# Tuning an antibody Fv against a mercuric transport protein

The target was the mercuric transport protein periplasmic component from unclassified Nitrospirota.

Target sequence: MIIMMFISLITIGVQHASAESRTVTLQVENMTCGVCTHTVKKSLKKVSGVTDAKVTLDPPEAIVTFDDIKATLENLTQATGRAGYPSKVIRETE

Starting Fv, numbered sequentially along each chain: VH: QVQLTESGPGLVAPSQSLSITCTVSGFFRTGDNDHWVRQPPGKGLEWLVVIPSFDDKFYNSALKSRLSISKDNSKSQVFLKMNSLQTDDTAMYYCARMNLETYWGQGTTLTVSS VL: DIELTQSPATLSVTPGDSVSLSCRASQSVSKYLHWYQQKSHESPRLLIKYASQLESGIPSRFSGSGSGTDFTLSINSVETEDFGMYFCQQVYDSVYTFGGGTKLEIK

The predicted pose of the binder on its target:
Amino acid sequence: MIIMMFISLITIGVQHASAESRTVTLQVENMTCGVCTHTVKKSLKKVSGVTDAKVTLDPPEAIVTFDDIKATLENLTQATGRAGYPSKVIRETE
Amino acid sequence: QVQLTESGPGLVAPSQSLSITCTVSGFFRTGDNDHWVRQPPGKGLEWLVVIPSFDDKFYNSALKSRLSISKDNSKSQVFLKMNSLQTDDTAMYYCARMNLETYWGQGTTLTVSS
Amino acid sequence: DIELTQSPATLSVTPGDSVSLSCRASQSVSKYLHWYQQKSHESPRLLIKYASQLESGIPSRFSGSGSGTDFTLSINSVETEDFGMYFCQQVYDSVYTFGGGTKLEIK
């Protein structure tokens, strides 16, 4: 029973901890080609907690949905930066 | 100075496979995209394939079943393979690196002939 | 795949003439269209990137315009070294394509 109670507390924490889904828009530099958008999308989808990434050339932006318990805004901008596409947050969607 | 140099077999028989290498010098940028483009004699440019930094490859739809691309970043080399060669695969084969800047190799001629 | 149609196929001019070359895309490529020059026995040379941006080292007599599906390369006062082939390329899609080319030749 004690082990199940600890497992239950972890389960309750996971249920409550995964409730906050956030969506932000990144402005992405150097993203000047169709192939570039796939690289940016893949770099973002590798970040733990990212559930969706919509990447466009016109405008050159990424709309990223993520679990804000698992990922930070810095995790997102660092992921695109390491792939060769520096970015910054320009909007947050409610 | 960025330089791209293609090397290949020159002449191959029909039904054989092409293997050509692009050697890149002078690049220090993350996120470079490497391409192969061919040009049959007296004809236009035909884009073949790209390999970006994350190894998500994109292919000319008509040729996809015959093409493969790979790279060795430690040697700054990009490799093109094409199977089941026919005489209409005779062309100049170029490698190119396209990102913020664009660089082309000088090309290597492939002749497919009996 | 996005098809690019170039016209005319051949353009015969005298040095000093001003000319325009057309490239039409089968669907919008926004401004993600490049123009190349290719002379006999040479690799393609980038002239114009993103529809209208002159590549470094290219003479200012070259210019590009357009967006979406219709694009124009203009050469103001053609010089003898300008004769050759001209290709447009779209880089909007993940599968890139070239136009069929326009030959610029001496009249």

All structures and effects on binding described here are computed predictions that have not been tested experimentally.

## 1. VL S30R

This mutation was predicted to be damaging. VL Ser30 had formed a hydrogen bond with target Asp58, whereas arginine only grazed it. Opposite charges did not produce a salt bridge, perhaps because the longer side chain fitted poorly. The starting design remained the template.

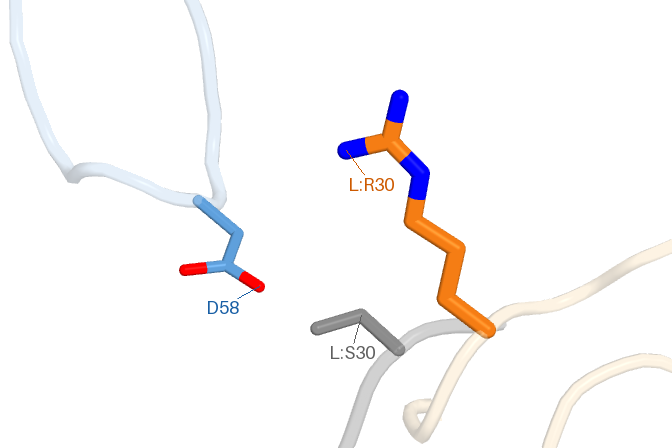
VL S30R beside target Asp58, with the old side chain in gray, the new one in orange and the target in blue. Each close-up shows one of several predicted models, with close polar atoms joined by dashes; some don't hold up in repeat predictions, and the text doesn't count them.

## 2. VL S30W/S94K

By the model, this variant was less likely to bind, and it was dropped. VL Trp30 rested against target Asp58 without serine's hydrogen bond, while VL Lys94 made firmer contact with target His38. New hydrogen bonds from VH Asp56 to target His38 and VH Asn99 to target Thr32 did not compensate. Either the added bulk or the added charge could have been responsible.

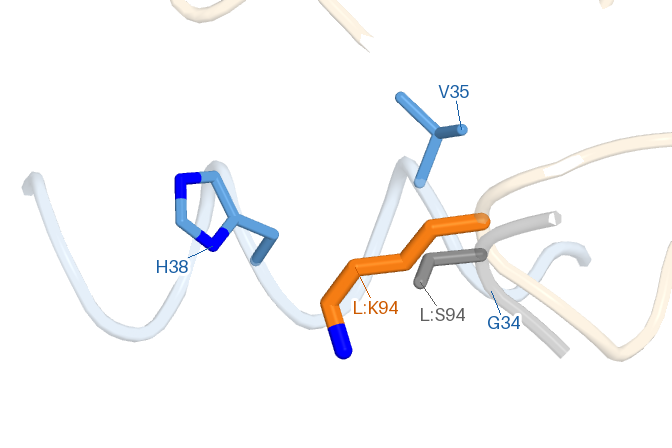
VL S94K with target Gly34, Val35 and His38.

## 3. VL V91L/S94I

The pair was predicted to be tolerated, leaving the template unchanged. VL Leu91 preserved valine's contact with target Cys33 and its backbone hydrogen bond to target Gly34. VL Ile94 added hydrophobic contact with target Val35, but VH Phe58 lost its own contact there. Gains and losses may have canceled.

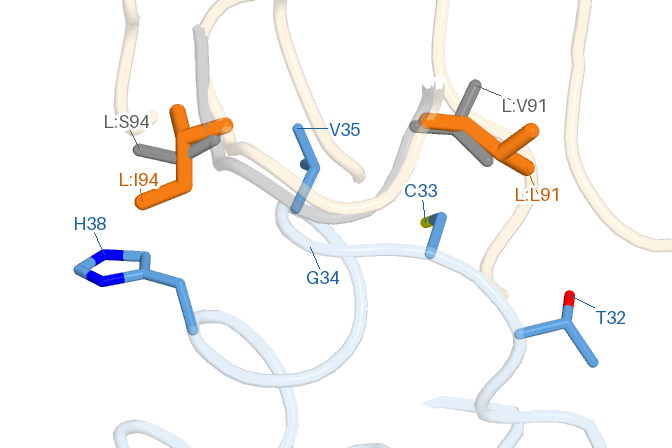
VL V91L/S94I with target Thr32, Cys33, Gly34, Val35 and His38.

## 4. VH F54L/M98Q

This combination was predicted to be advantageous and became the template. VH Phe54 had lain across target Thr39, Lys42, Ser43, Lys46 and Ala83. The smaller leucine retained Thr39, Lys42 and Ser43, and its backbone formed a hydrogen bond with Lys42, which lost its salt bridge to VH Asp56.

Leucine may have let the loop settle more comfortably against the target helix. Neither methionine nor glutamine at VH 98 made lasting target contact, but an indirect effect was possible, so neither mutation can take sole credit.

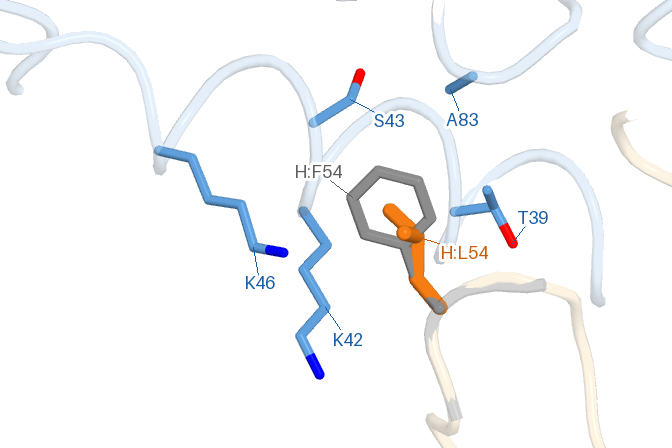
VH F54L with target Thr39, Lys42, Ser43, Lys46 and Ala83.

## 5. VL V91I

Predicted binding was essentially unchanged, and the template kept valine. Isoleucine made the same contact with target Cys33 and the same hydrogen bond to target Gly34. That bond joined backbone to backbone, which probably made it insensitive to a slightly larger side chain.

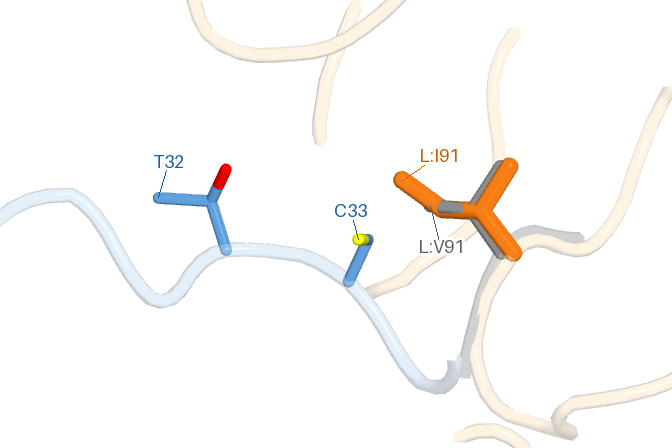
VL V91I beside target Thr32 and Cys33.

## 6. VH L100S/VL Y50Q

Together, these mutations made binding less likely in the model and were discarded. VH Leu100 had leaned on target Asn30, but the short serine found no stable partner. VL Gln50 still touched target Thr32, without the hydrogen bond tyrosine had supplied. Either loss could have mattered.

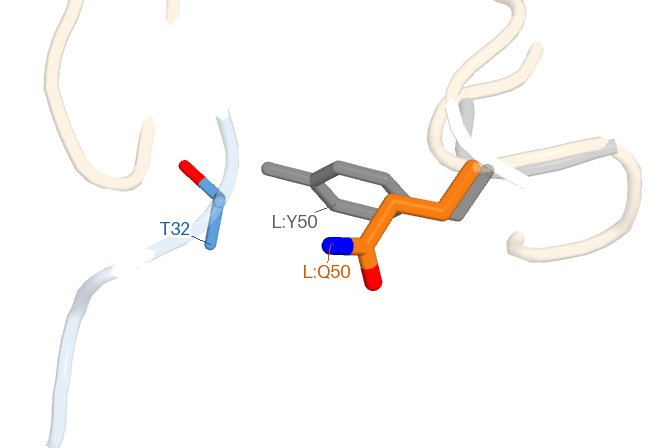
VL Y50Q beside target Thr32.

## 7. VL S30N/S94P

The prediction for this variant was neutral, so the template stood. VL Asn30 lost serine's hydrogen bond to target Asp58, while VL Pro94 nestled against target Val35 and His38. Elsewhere, VH Ser53 and VH Asp56 gained hydrogen bonds to target Ala83 and Thr39, respectively. The Asp58 bond thus appeared dispensable, at least alongside these gains.

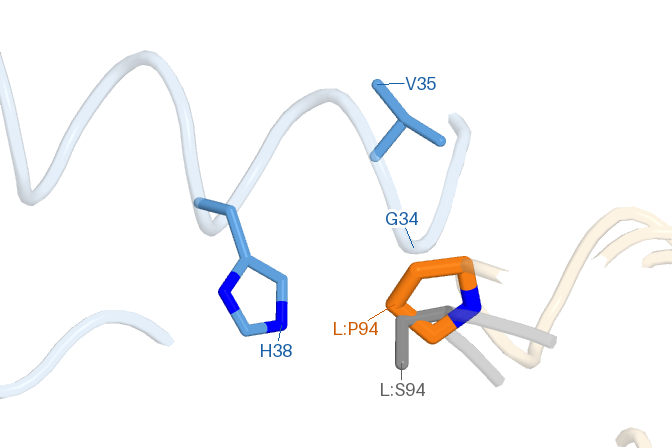
VL S94P with target Gly34, Val35 and His38.

## 8. VL Y32F

Removing this hydroxyl group was predicted to be tolerated, though it was not carried forward. VL Phe32 could not hydrogen-bond to the backbone of target Leu57, but its ring still lay against target Thr32 and Leu57. The hydroxyl apparently added little, perhaps because water could satisfy the same backbone group.

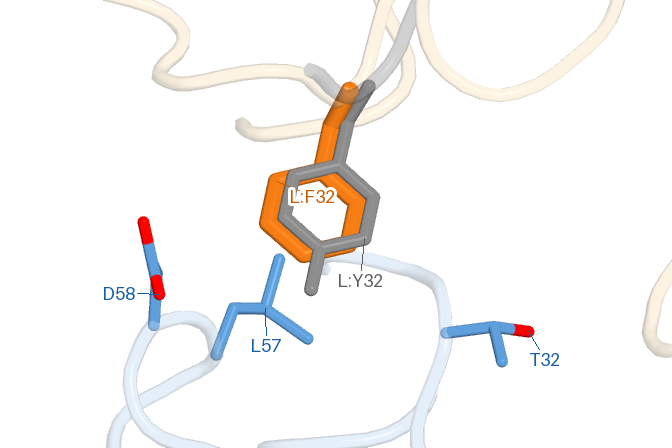
VL Y32F with target Thr32, Leu57 and Asp58.

## 9. VH S53P/N99S

The model rated this pair as damaging, and it was set aside. VH Pro53, like serine, only skimmed target Thr39 and Ala83. Shortening VH Asn99 removed the hydrogen bond it made to target Thr32 in the template, and the backbone of VH Gly31 lost its bond to target Tyr85. These losses, or proline's constraint on the loop, might explain the decline.

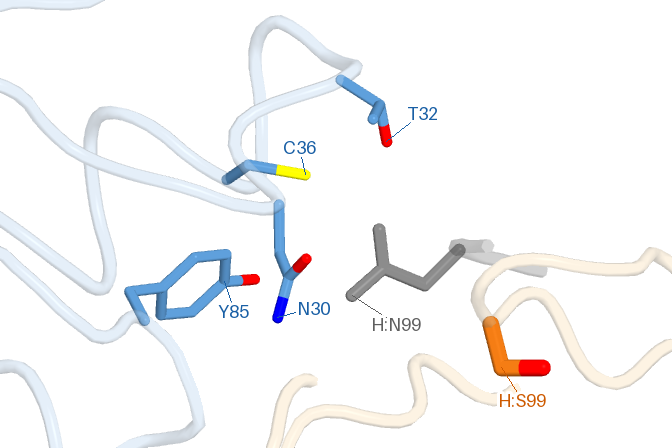
VH N99S with target Asn30, Thr32, Cys36 and Tyr85.

## 10. VL V91E/Y92F

This variant was less likely to bind, by the model, and was not kept. The contacts did not explain why: VL Glu91 still engaged target Cys33 and Gly34, and VL Phe92 still met target Leu57. Partly burying a negative charge might have been costly, but the missing tyrosine hydroxyl could not be ruled out.

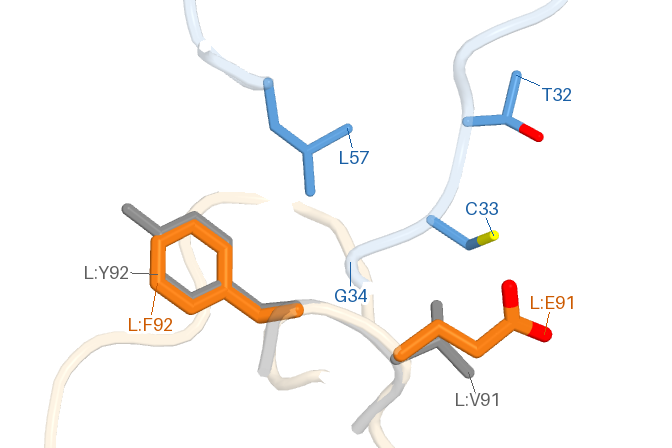
VL V91E/Y92F with target Thr32, Cys33, Gly34 and Leu57.

## 11. VL V91N/D93Y

These mutations left predicted binding about level and did not enter the template. VL Asn91 kept valine's contacts and added a hydrogen bond to the backbone of target Thr32, while VL Tyr50 lost its bond to that residue, possibly an even trade. VL Tyr93, despite its size, brushed target Gly34 and Val35 as lightly as aspartate had.

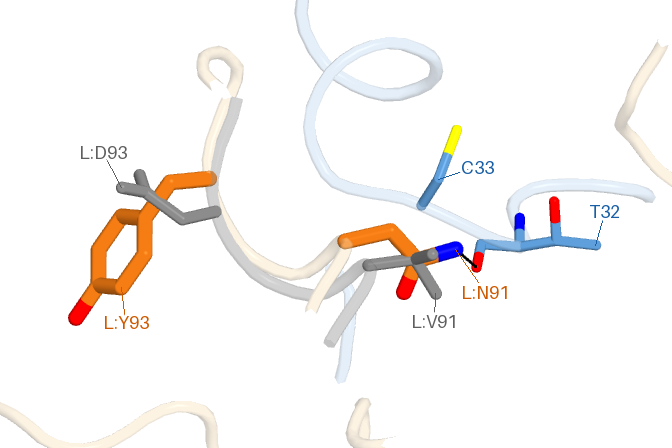
VL V91N/D93Y with target Thr32 and Cys33.

## 12. VH V50K

Lysine here was predicted to be severely damaging and was rejected. VH Val50 had made hydrophobic contact with target Val35. In the variant, the Fv adopted a different pose, with VH Lys50 hydrogen-bonded to target Thr32. The nonpolar surroundings of Val35 probably could not accommodate a long, charged side chain.

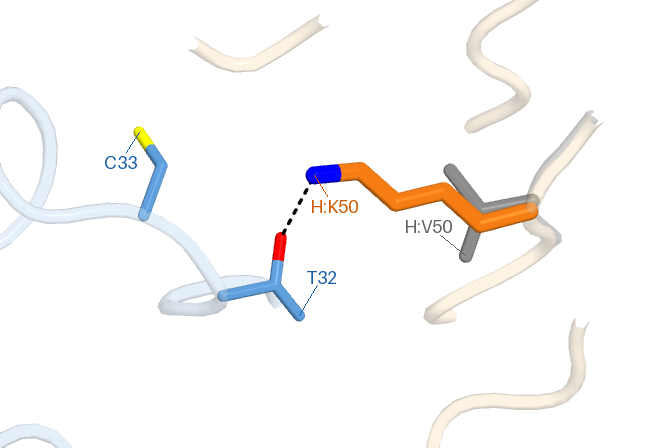
VH V50K with target Thr32 and Cys33, the old binder overlaid on the new pose.

## 13. VH P52A

With alanine, the Fv was more likely to bind, by the model, and this variant became the template. VH Pro52 had pressed against target Val35, whereas alanine made only glancing contact with target Val35 and Thr39. However, VH Asn33 now met Val35, and VH Asp56 regained its salt bridge to target Lys42. Removing the rigid ring may have let neighboring residues fit better.

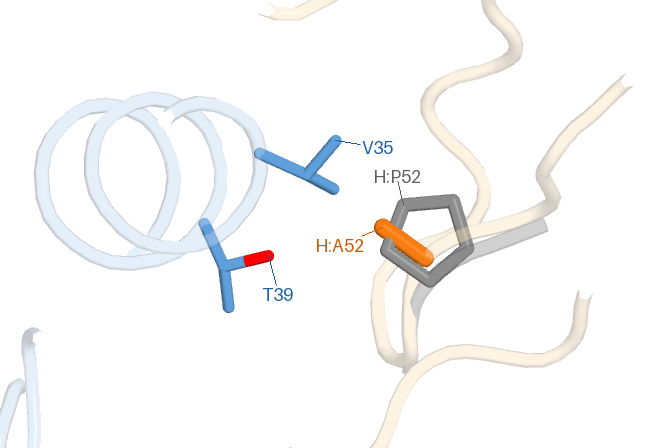
VH P52A beside target Val35 and Thr39.

## 14. VH R29S

The mutation was predicted to be tolerated, and the template retained arginine. VH Arg29 had donated a hydrogen bond to the backbone of target Gly84, while serine had no persistent target contact. The bond seemed to be worth little, perhaps because holding a flexible arginine still has its own cost.

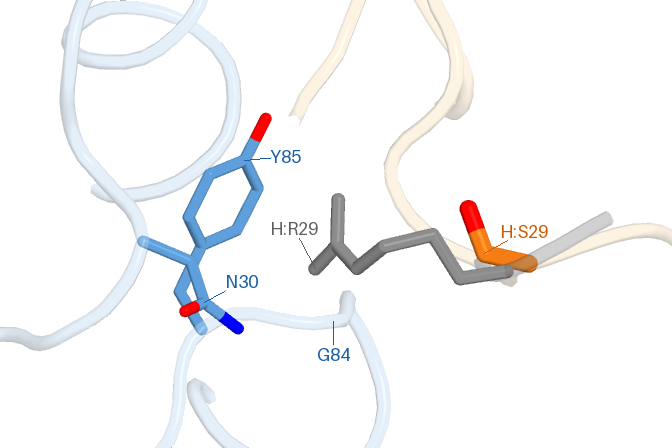
VH R29S with target Asn30, Gly84 and Tyr85.

## 15. VL V91I

Repeated on the template containing VH P52A, this mutation again made no appreciable difference to predicted binding and was not adopted. VL Val91 no longer sat firmly against target Cys33 in this background. Isoleucine restored that contact and kept the backbone bond to target Gly34, suggesting that the extra packing counted for little.

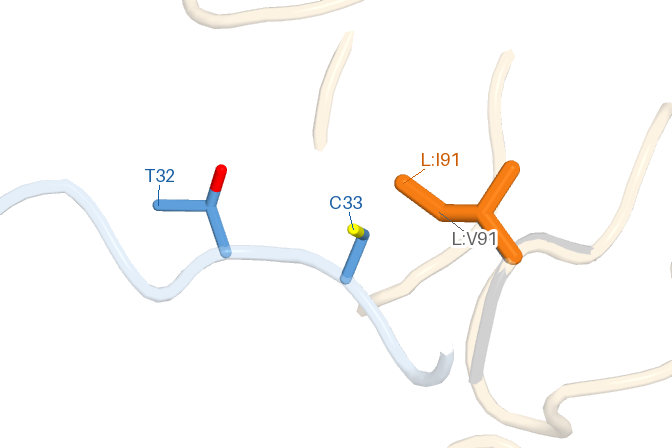
VL V91I with target Thr32 and Cys33.

## 16. VH F58H

Histidine was neutral in the model, so phenylalanine stayed. Both rings lay against target Val35 and His38. Nearby, VH Ser53 and VH Asp56 gained hydrogen bonds to the backbones of target Ala83 and Thr39, respectively. Losses included the salt bridge to target Lys42 and the contact between VH Asn33 and target Val35, and the exchange apparently balanced out.

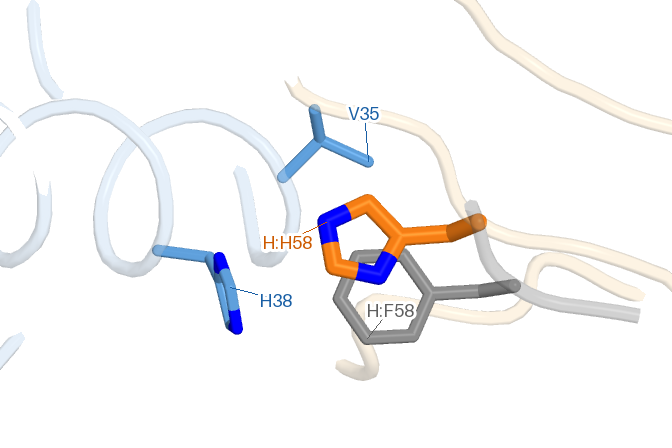
VH F58H beside target Val35 and His38.

## The final design

The best design was variant 13, carrying VH P52A/F54L/M98Q with an unchanged VL. By the model, it was far more likely to bind than the starting Fv, and its interface was predicted with confidence.

Final sequence: VH: QVQLTESGPGLVAPSQSLSITCTVSGFFRTGDNDHWVRQPPGKGLEWLVVIASLDDKFYNSALKSRLSISKDNSKSQVFLKMNSLQTDDTAMYYCARQNLETYWGQGTTLTVSS VL: DIELTQSPATLSVTPGDSVSLSCRASQSVSKYLHWYQQKSHESPRLLIKYASQLESGIPSRFSGSGSGTDFTLSINSVETEDFGMYFCQQVYDSVYTFGGGTKLEIK

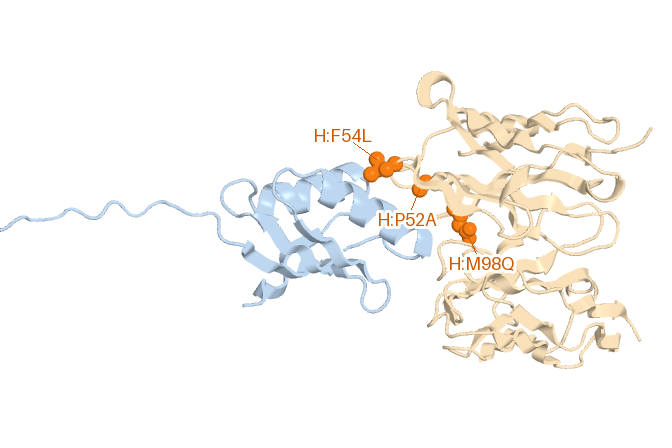
The final complex, with the target in pale blue, the binder in pale orange and the VH P52A/F54L/M98Q side chains as orange spheres.

## What this target wants from a binder

The predictions favored a largely nonpolar cradle for target Val35, formed by VH Val50, VH Phe58 and VL Tyr96, with VH Asn33 alongside. Histidine also served at VH 58. In the same VH loop, alanine was preferred to proline at 52, and leucine to phenylalanine at 54, the latter tested only with VH M98Q. VH Leu54 lay along the target helix, where it and VH Asp56 engaged Lys42.

Around this center, VH residues 29 to 31 and VH Asn99 met target residues 83 to 85, and VH Leu100 covered target Asn30. Aromatic rings at VL 32, 50 and 92 covered target Thr32 and Leu57. VL 91 held target Gly34 through its backbone and accepted valine or isoleucine, as well as leucine or asparagine in paired mutations. The hydrogen bonds from VH Arg29 and VL Tyr32 appeared optional.

Above all, the predictions argued against lysine at VH 50. They also disfavored arginine at VL 30, where small polar residues fared better. Weaker warnings, drawn only from paired mutations, included tryptophan at VL 30, glutamate at VL 91, glutamine at VL 50, and shortening VH Asn99 or VH Leu100 to serine.